Client: My target is a type II secretion system protein from Campylobacterales: MQLEVSAEVILSQLGYSKSEASLKQAEKMMESITNFDKFAKHIFTLNDHLKKMNAYVGLSNKTNHLKIKCDENDSTEILEEFHQEVLHWADKYNVKLERLDNKHIYYILGTL

My starting design is a 73-residue minibinder: NEENLTPEEREELYELRRQLMEIFREFQAAGNDEEKKAVYAKLYELKDEVQNRPQRSAWREVWIKMDKLSPED

In silico complex, binder last:
């Protein structure tokens, strides 16, 4: 059970400082994402994959979900690659996403 | 990547990191919404400087840290 993903592990893997507020936010996120524990490690794999571009997985500032975001000022080629990578990842692991209207941001809602 | 930067670019990266740390400290010290708004204004100016750099991948770490501090998604 030490292999389970905790709020502290999430913050560390996604590059956030640990605080009472950030731990609470991560805990709320874990409760809000459907079946989070089943695919949480795949989120870290995605985040590592996104390191080749100005993109990351992070805590949403507006919701209790994780977001996947790319720098909107990147080239059209990089932005297209970003969307292809994210959608391929989501299809591979049966992850439900919500894309913000005409933005380069997805919320991770859970697994099907 | 940091290794691919000229000495001048490396110095600029270190300066940006120092300025970002000061912005983080100002957020921690801000006691009201007006002070926070002033710190956000400084953050947005710094993000604009990073956006204009010619080697964007080398500045990725700084951009991500700045973007995480923004109030928007």
């Amino acid at each position: 059970m030490q292999l389970e993903v905790s709020a502290e592990v999430i913050l560390s893997q996604l590059g956030y400082s640990k605080s009472e507020a950030s731990l609470k936010q991560a805990e709320k996120m874990m409760e809000s994402i459907t079946n989070f524990d089943k695919f949480a490690k795949h989120i870290f794999t995605l985040n590592d994959h996104l390191k080749k571009m100005n993109a990351y997985v992070g805590l949403s500032n507006k919701t209790n979900h994780l977001k996947i975001k790319c720098d909107e000022n990147d080239s059209t080629e990089i932005l297209e690659e970003f969307h292809q990578e994210v959608l391929h990842w989501a299809d591979k692991y049966n992850v439900k996403l919500e894309r913000l209207d005409n933005k380069h941001i997805y919320y991770i809602l859970g697994t099907l | 990547n940091e290794e691919n930067l000229t000495p001048e670019e490396r110095e600029e990266l270190y300066e940006l990191r120092r300025q970002l740390m000061e912005i983080f400290r100002e957020f921690q010290a801000a006691g009201n919404d007006e002070e926070k708004k002033a710190v956000y204004a400084k953050l947005y100016e710094l993000k604009d400087e990073v956006q204009n750099r010619p080697q964007r991948s080398a500045w990725r770490e700084v951009w991500i840290k700045m973007d995480k501090l923004s109030p928007e998604d």

Where do they meet?

Consultant: The binder's third helix lies across target N54, Y56, K69 and D71, while its tail reaches target S60, N61, K67 and Y107. All structures and binding outcomes here are computed, with no experiment behind them.

Client: Binder R60, in the third helix, rests against target K51 and N54 and hydrogen-bonds to the backbone of M53 and A55. Is R60→F worth pursuing?

Consultant: Yes, it is predicted to bind far better and becomes the baseline. The ring gives up those hydrogen bonds and lies against target K51, N54 and A55, suggesting that this patch accepts broad nonpolar packing.

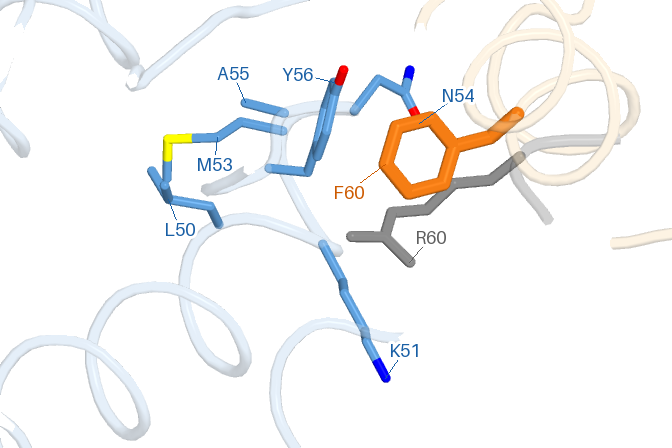
R60→F beside target K51, N54 and A55, with the old side chain gray, the new one orange and target residues blue. These views use one predicted model apiece and draw its polar contacts as dashes; a bond that most other predictions lack is treated as absent in the text.

Client: The backbone of binder loop residue Q51 hydrogen-bonds to target N73. True or false: Q51→T changes binding very little.

Consultant: False; predicted binding deteriorates sharply. Threonine touches N73 without that bond. Its branching may constrain the loop, though the contacts hardly explain so large a loss.

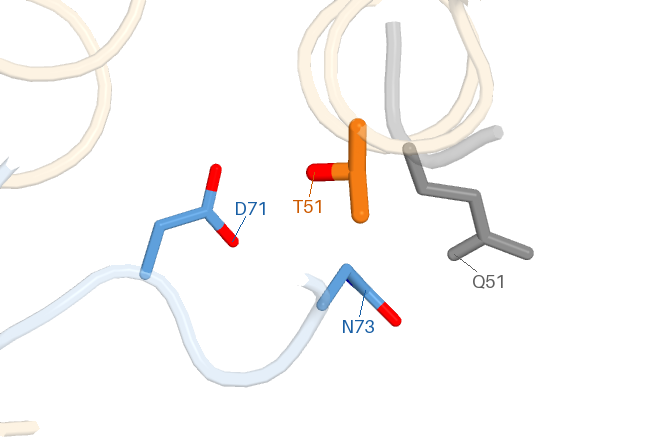
Q51→T near target D71 and N73.

Client: Binder D67, in the third helix, forms salt bridges with target K67 and K69 and hydrogen-bonds to Y56. Is D67→H predicted to bind more strongly?

Consultant: No, it appears to bind more weakly. Histidine still touches target K69, but loses the salt bridges and the contact with Y56. Its ring probably fits this spot poorly.

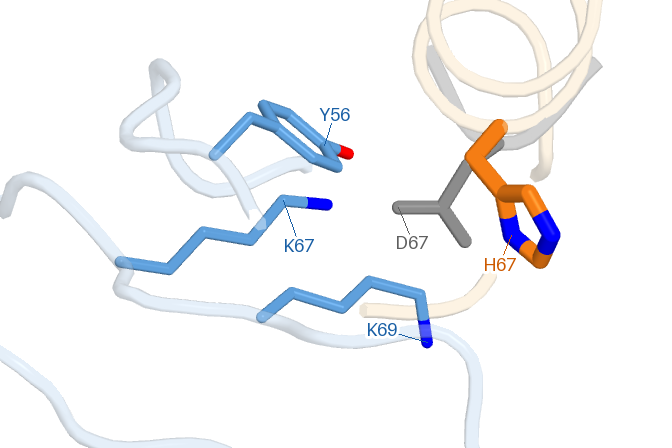
D67→H beside target Y56, K67 and K69.

Client: In that helix, R56 pairs with target D71, F60 covers target N54, and K68 bonds to the target backbone at L14 and G15. Does R56→Q/F60→I/K68→L leave binding better or worse?

Consultant: Far worse in the model, and the binder shifts. Its Q56 and I60 only graze target K51, while L68 keeps just a contact with target Y16. No single mutation can take the blame.

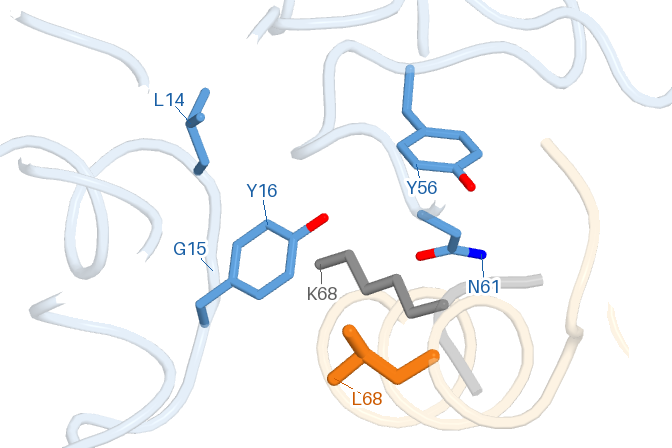
K68→L near target L14, G15, Y16 and Y56.

Client: Binder R56 also touches target N73 and D74. How does R56→Y affect affinity?

Consultant: No discernible effect is predicted. The tyrosine hydrogen-bonds to target N54, while binder Y44 takes up target D71 and N73, perhaps offsetting the lost salt bridge. The baseline keeps R56.

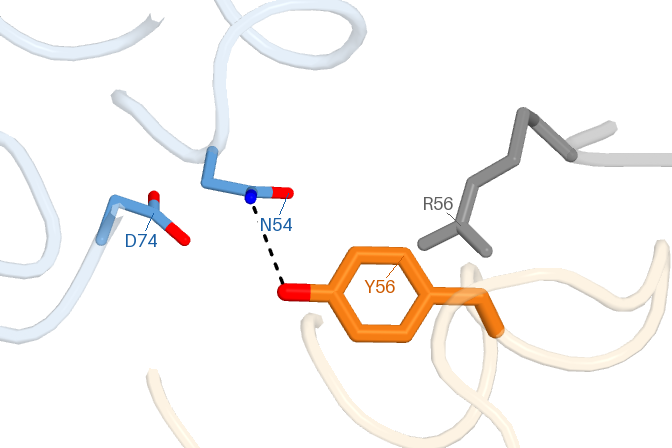
R56→Y near target N54 and D74, with the old binder laid onto the new pose.

Client: Binder I64, in the third helix, leans on target Y56. Is it correct that I64→V outperforms the baseline?

Consultant: Correct; it is expected to bind better, and V64 carries forward. Valine touches the same tyrosine, so the contacts don't explain the gain. A smaller side chain may let the helix settle more comfortably.

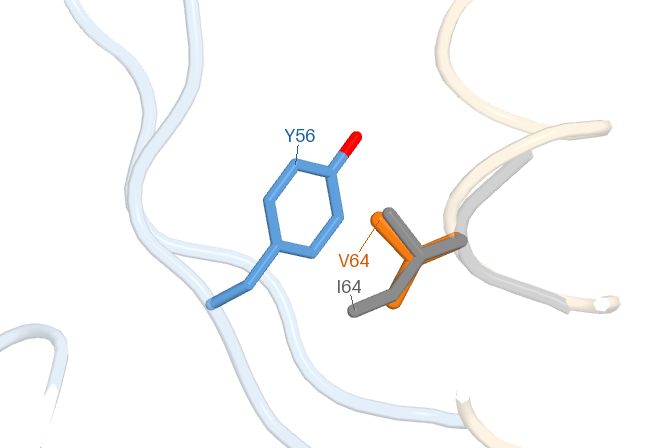
I64→V against target Y56.

Client: Binder N1 and K37 have no lasting target contact, while K68 meets target L14, G15, Y16 and Y56. Is N1→S/K37→E/K68→R worth pursuing?

Consultant: Not for binding; the prediction is essentially unchanged. Binder S1 and E37 stay off the interface. R68 loses target Y56 but keeps the rest, plausibly because arginine also donates hydrogen bonds to backbone carbonyls.

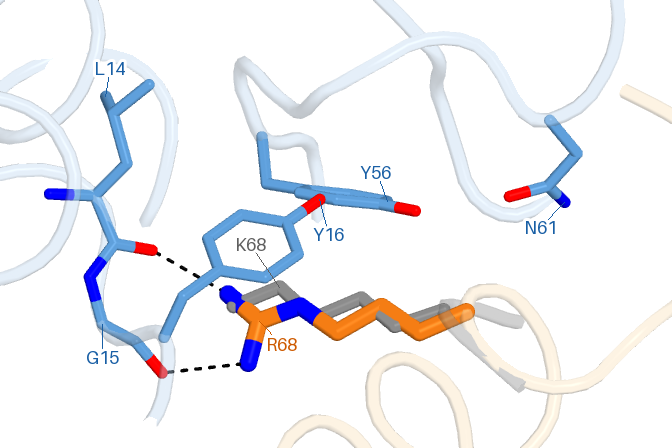
K68→R near target L14, G15, Y16 and Y56.

Client: Binder V64 sits against target Y56. True or false: V64→F changes binding very little.

Consultant: False; modelled binding deteriorates. Phenylalanine still meets that tyrosine, but binder R56 loses target D71 and D74, and binder W63 loses target K69. The extra bulk may disturb how the helix sits.

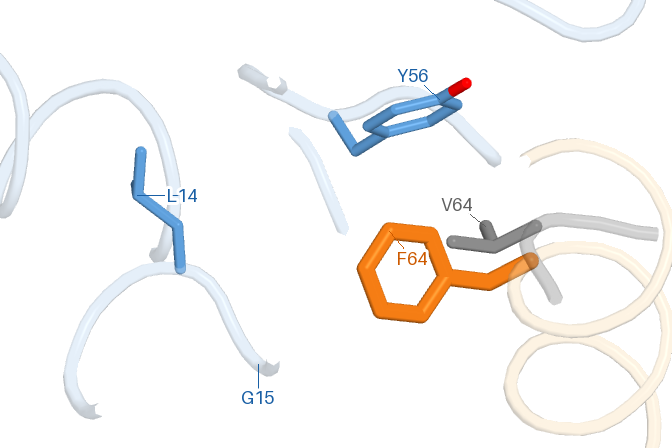
V64→F beside target L14, G15 and Y56.

Client: Binder F60 covers target N54, K68 reaches target L14 and G15, and the backbone of tail residue S70 bonds to target N61. Is F60→W/K68→L/S70→D predicted to bind more strongly?

Consultant: No, it appears to bind far more weakly. No reliable bound arrangement emerges, so there are no new contacts to interpret, and the mutations' effects cannot be separated.

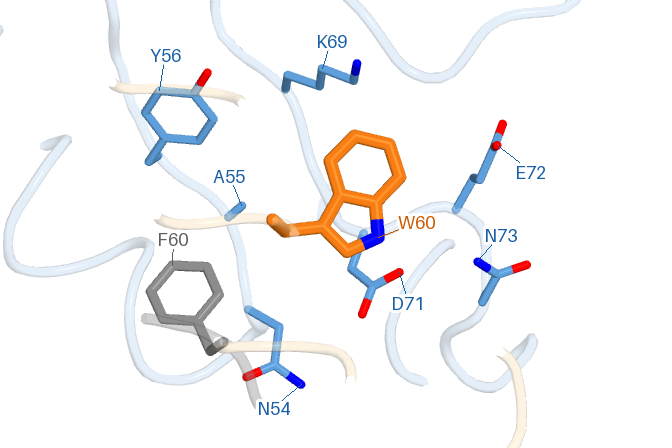
F60→W near target N54, Y56 and D71, with the variant laid onto the earlier design's pose.

Client: N1, at the binder's tip, has no regular partner on the target. Does N1→S alone leave binding better or worse?

Consultant: Neither; computed binding looks about equal. Serine stays clear of the target too, which is presumably why.

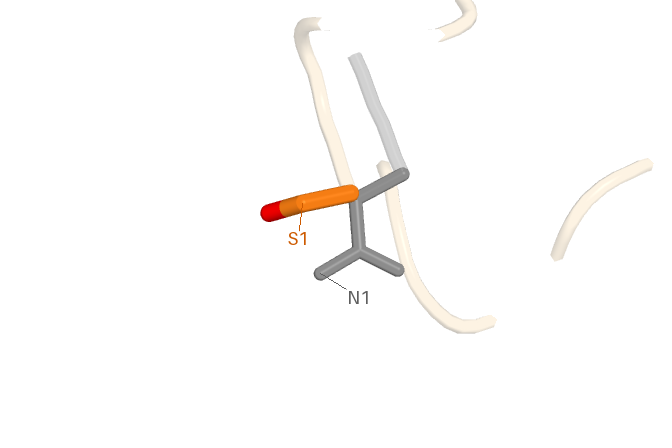
N1→S, with no target residue close enough to draw.

Client: Binder D67 still pairs with target K67 and K69 and bonds to Y56. What does D67→N do to affinity?

Consultant: Predicted affinity decreases greatly. Asparagine touches target Y56 and hydrogen-bonds to K69, but the salt bridges and the bond to Y56 are gone. Since the shape is similar, charge seems important for this short side chain in this baseline.

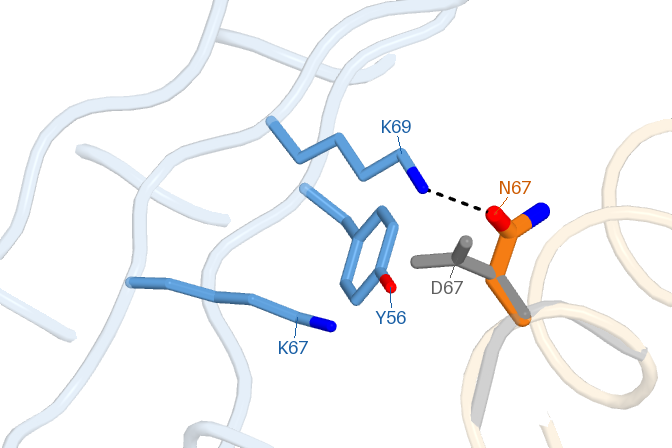
D67→N beside target Y56, K67 and K69.

Client: Binder S57, in the third helix, hydrogen-bonds to target N54, F60 lies against that same residue, and D67 pairs with the target lysines. Does S57→L/F60→L/D67→N outperform the baseline?

Consultant: No; it is predicted to underperform badly. The binder moves, and none of the mutated residues holds a target contact. D67→N is harmful alone, but the others may contribute.

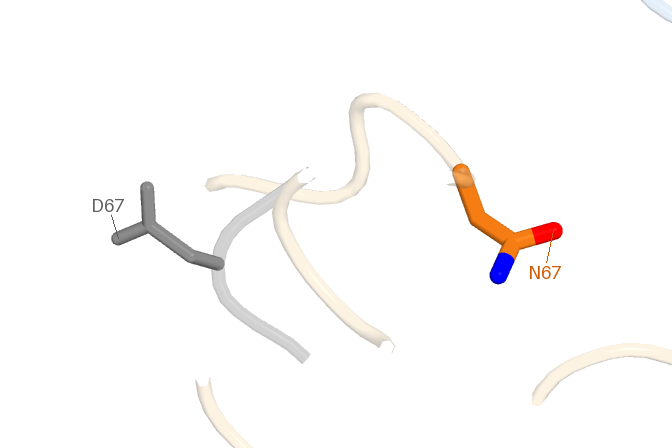
D67→N, with the old binder laid onto the new pose and no target residue close enough to draw.

Client: Is S57→L alone worth pursuing, replacing the binder serine that bonds to target N54?

Consultant: No, it is expected to bind far worse, and the binder cannot be placed with confidence. Leucine's side chain cannot hydrogen-bond and may be too large here, though that is only an inference.

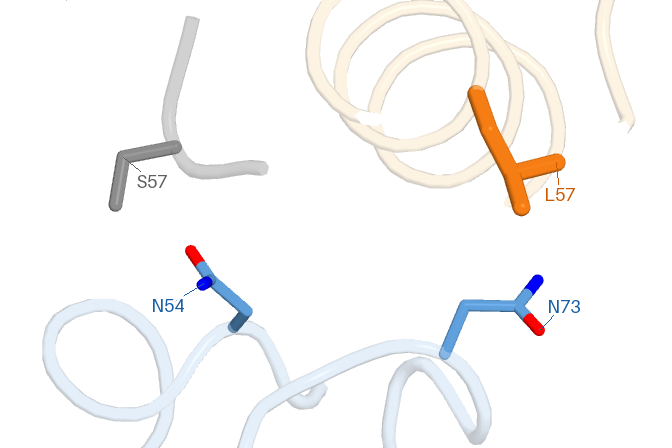
S57→L near target N54 and N73, with the variant laid onto the earlier design's pose.

Client: Binder Q51 bonds to target N73, F60 covers target K51, N54 and A55, and D67 holds the target lysines. True or false: Q51→S/F60→R/D67→Q changes binding very little.

Consultant: True, by prediction, so the baseline stands. Binder S51 loses contact, R60 bonds to the target backbone at M53 and A55, and Q67 bonds to target K69. Binder Y44 replaces R56 at target D71. Gains and losses may cancel.

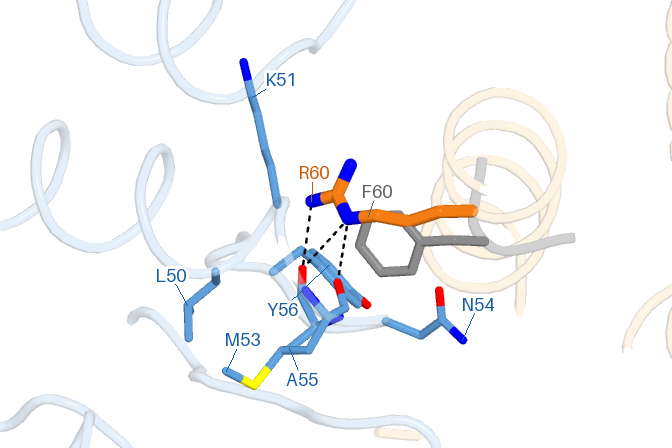
F60→R beside target K51, M53, N54 and A55.

Client: Binder R53, early in the third helix, has no stable target contact, while F60 and D67 sit as before. Is R53→E/F60→R/D67→Q predicted to bind more strongly?

Consultant: Yes, it appears to, and all three mutations enter the baseline. Binder E53 brushes target K51, R60 regains its backbone bonds, Q67 meets target Y56 and K69, and Y44 engages target D71 and N73. This differs from the previous variant only in having E53 and keeping Q51. Attraction to target K51 may help, but either difference could be responsible.

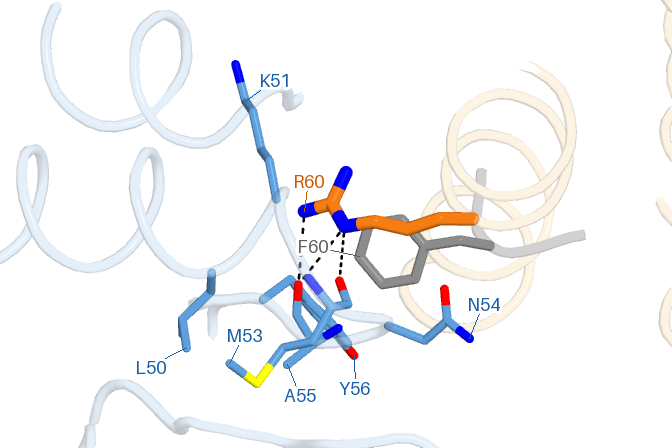
F60→R among target K51, M53, N54 and A55.

Client: Binder W63, in the third helix, spans target N54, Y56, C70 and D71. Does W63→H leave binding better or worse?

Consultant: Far worse, as modelled. Histidine touches target Y56 and hydrogen-bonds to D71, but the binder shifts and its K47 loses a salt bridge to D71. The smaller ring probably cannot replace tryptophan's broad surface.

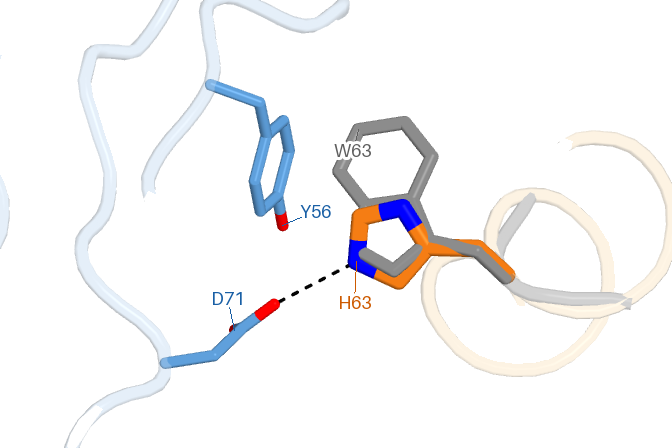
W63→H near target Y56 and D71, with the old binder laid onto the new pose.

Client: Binder R60 bonds to target M53 and A55, while V64 and Q67 both touch target Y56. How does R60→F/V64→Y/Q67→F affect affinity?

Consultant: Computed affinity drops steeply. None of the new rings keeps a target contact. Together they may crowd this face of the helix while removing its hydrogen bonds, but their individual shares are unknown.

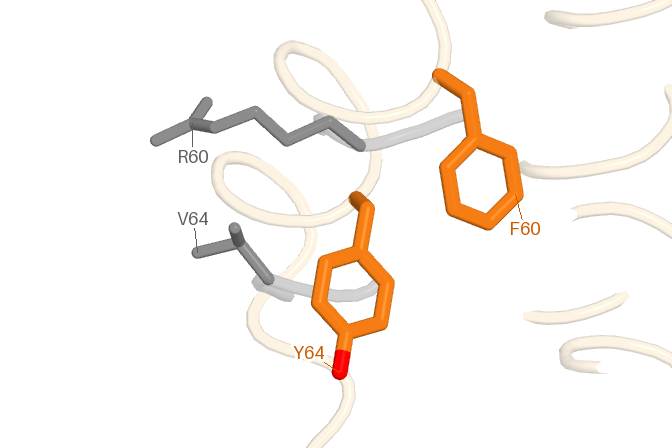
R60→F/V64→Y, with the old binder laid onto the new pose and no target residue close enough to draw.

Client: Which design is best overall?

Consultant: The one carrying R53→E/I64→V/D67→Q, with position 60 back to arginine. Its interface is confidently modelled, and it is predicted to bind far better than the start.

Its sequence is: NEENLTPEEREELYELRRQLMEIFREFQAAGNDEEKKAVYAKLYELKDEVQNEPQRSAWREVWVKMQKLSPED

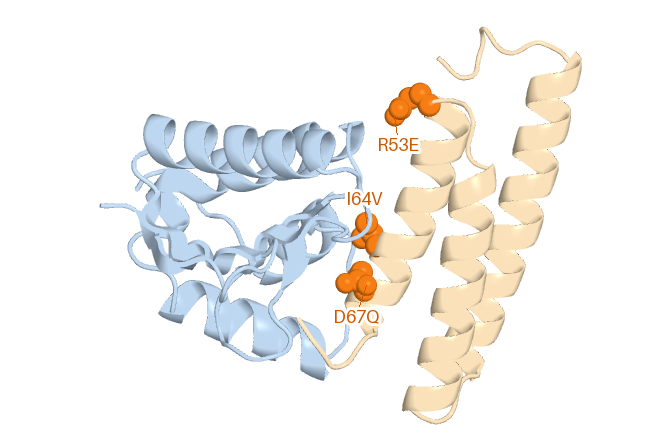
The final complex, with the target pale blue, the binder pale orange and side chains that differ from the start as orange spheres.

Client: What does this target want from a binder?

Consultant: The predictions favor a helix with a large aromatic at 63 and a small hydrophobic residue at 64, both against target Y56, plus a small polar serine at 57. Position 60 can offer phenylalanine's packing or, in suitable company, arginine's hydrogen bonds. Position 67 suits a polar partner for target K69: aspartate, or glutamine alongside binder R60. Lysine or arginine at 68 reaches the target backbone at L14 and G15.

Around that core, binder Y44 and K47 engage target D71, binder R56 and W59 meet target N54, and the tail's D73 pairs with target K67.

The predictions disfavor threonine at binder position 51, leucine at 57, histidine at 63, phenylalanine at 64, and histidine or asparagine at 67, as well as replacing several of the helix's contact residues at once with mostly hydrophobic ones.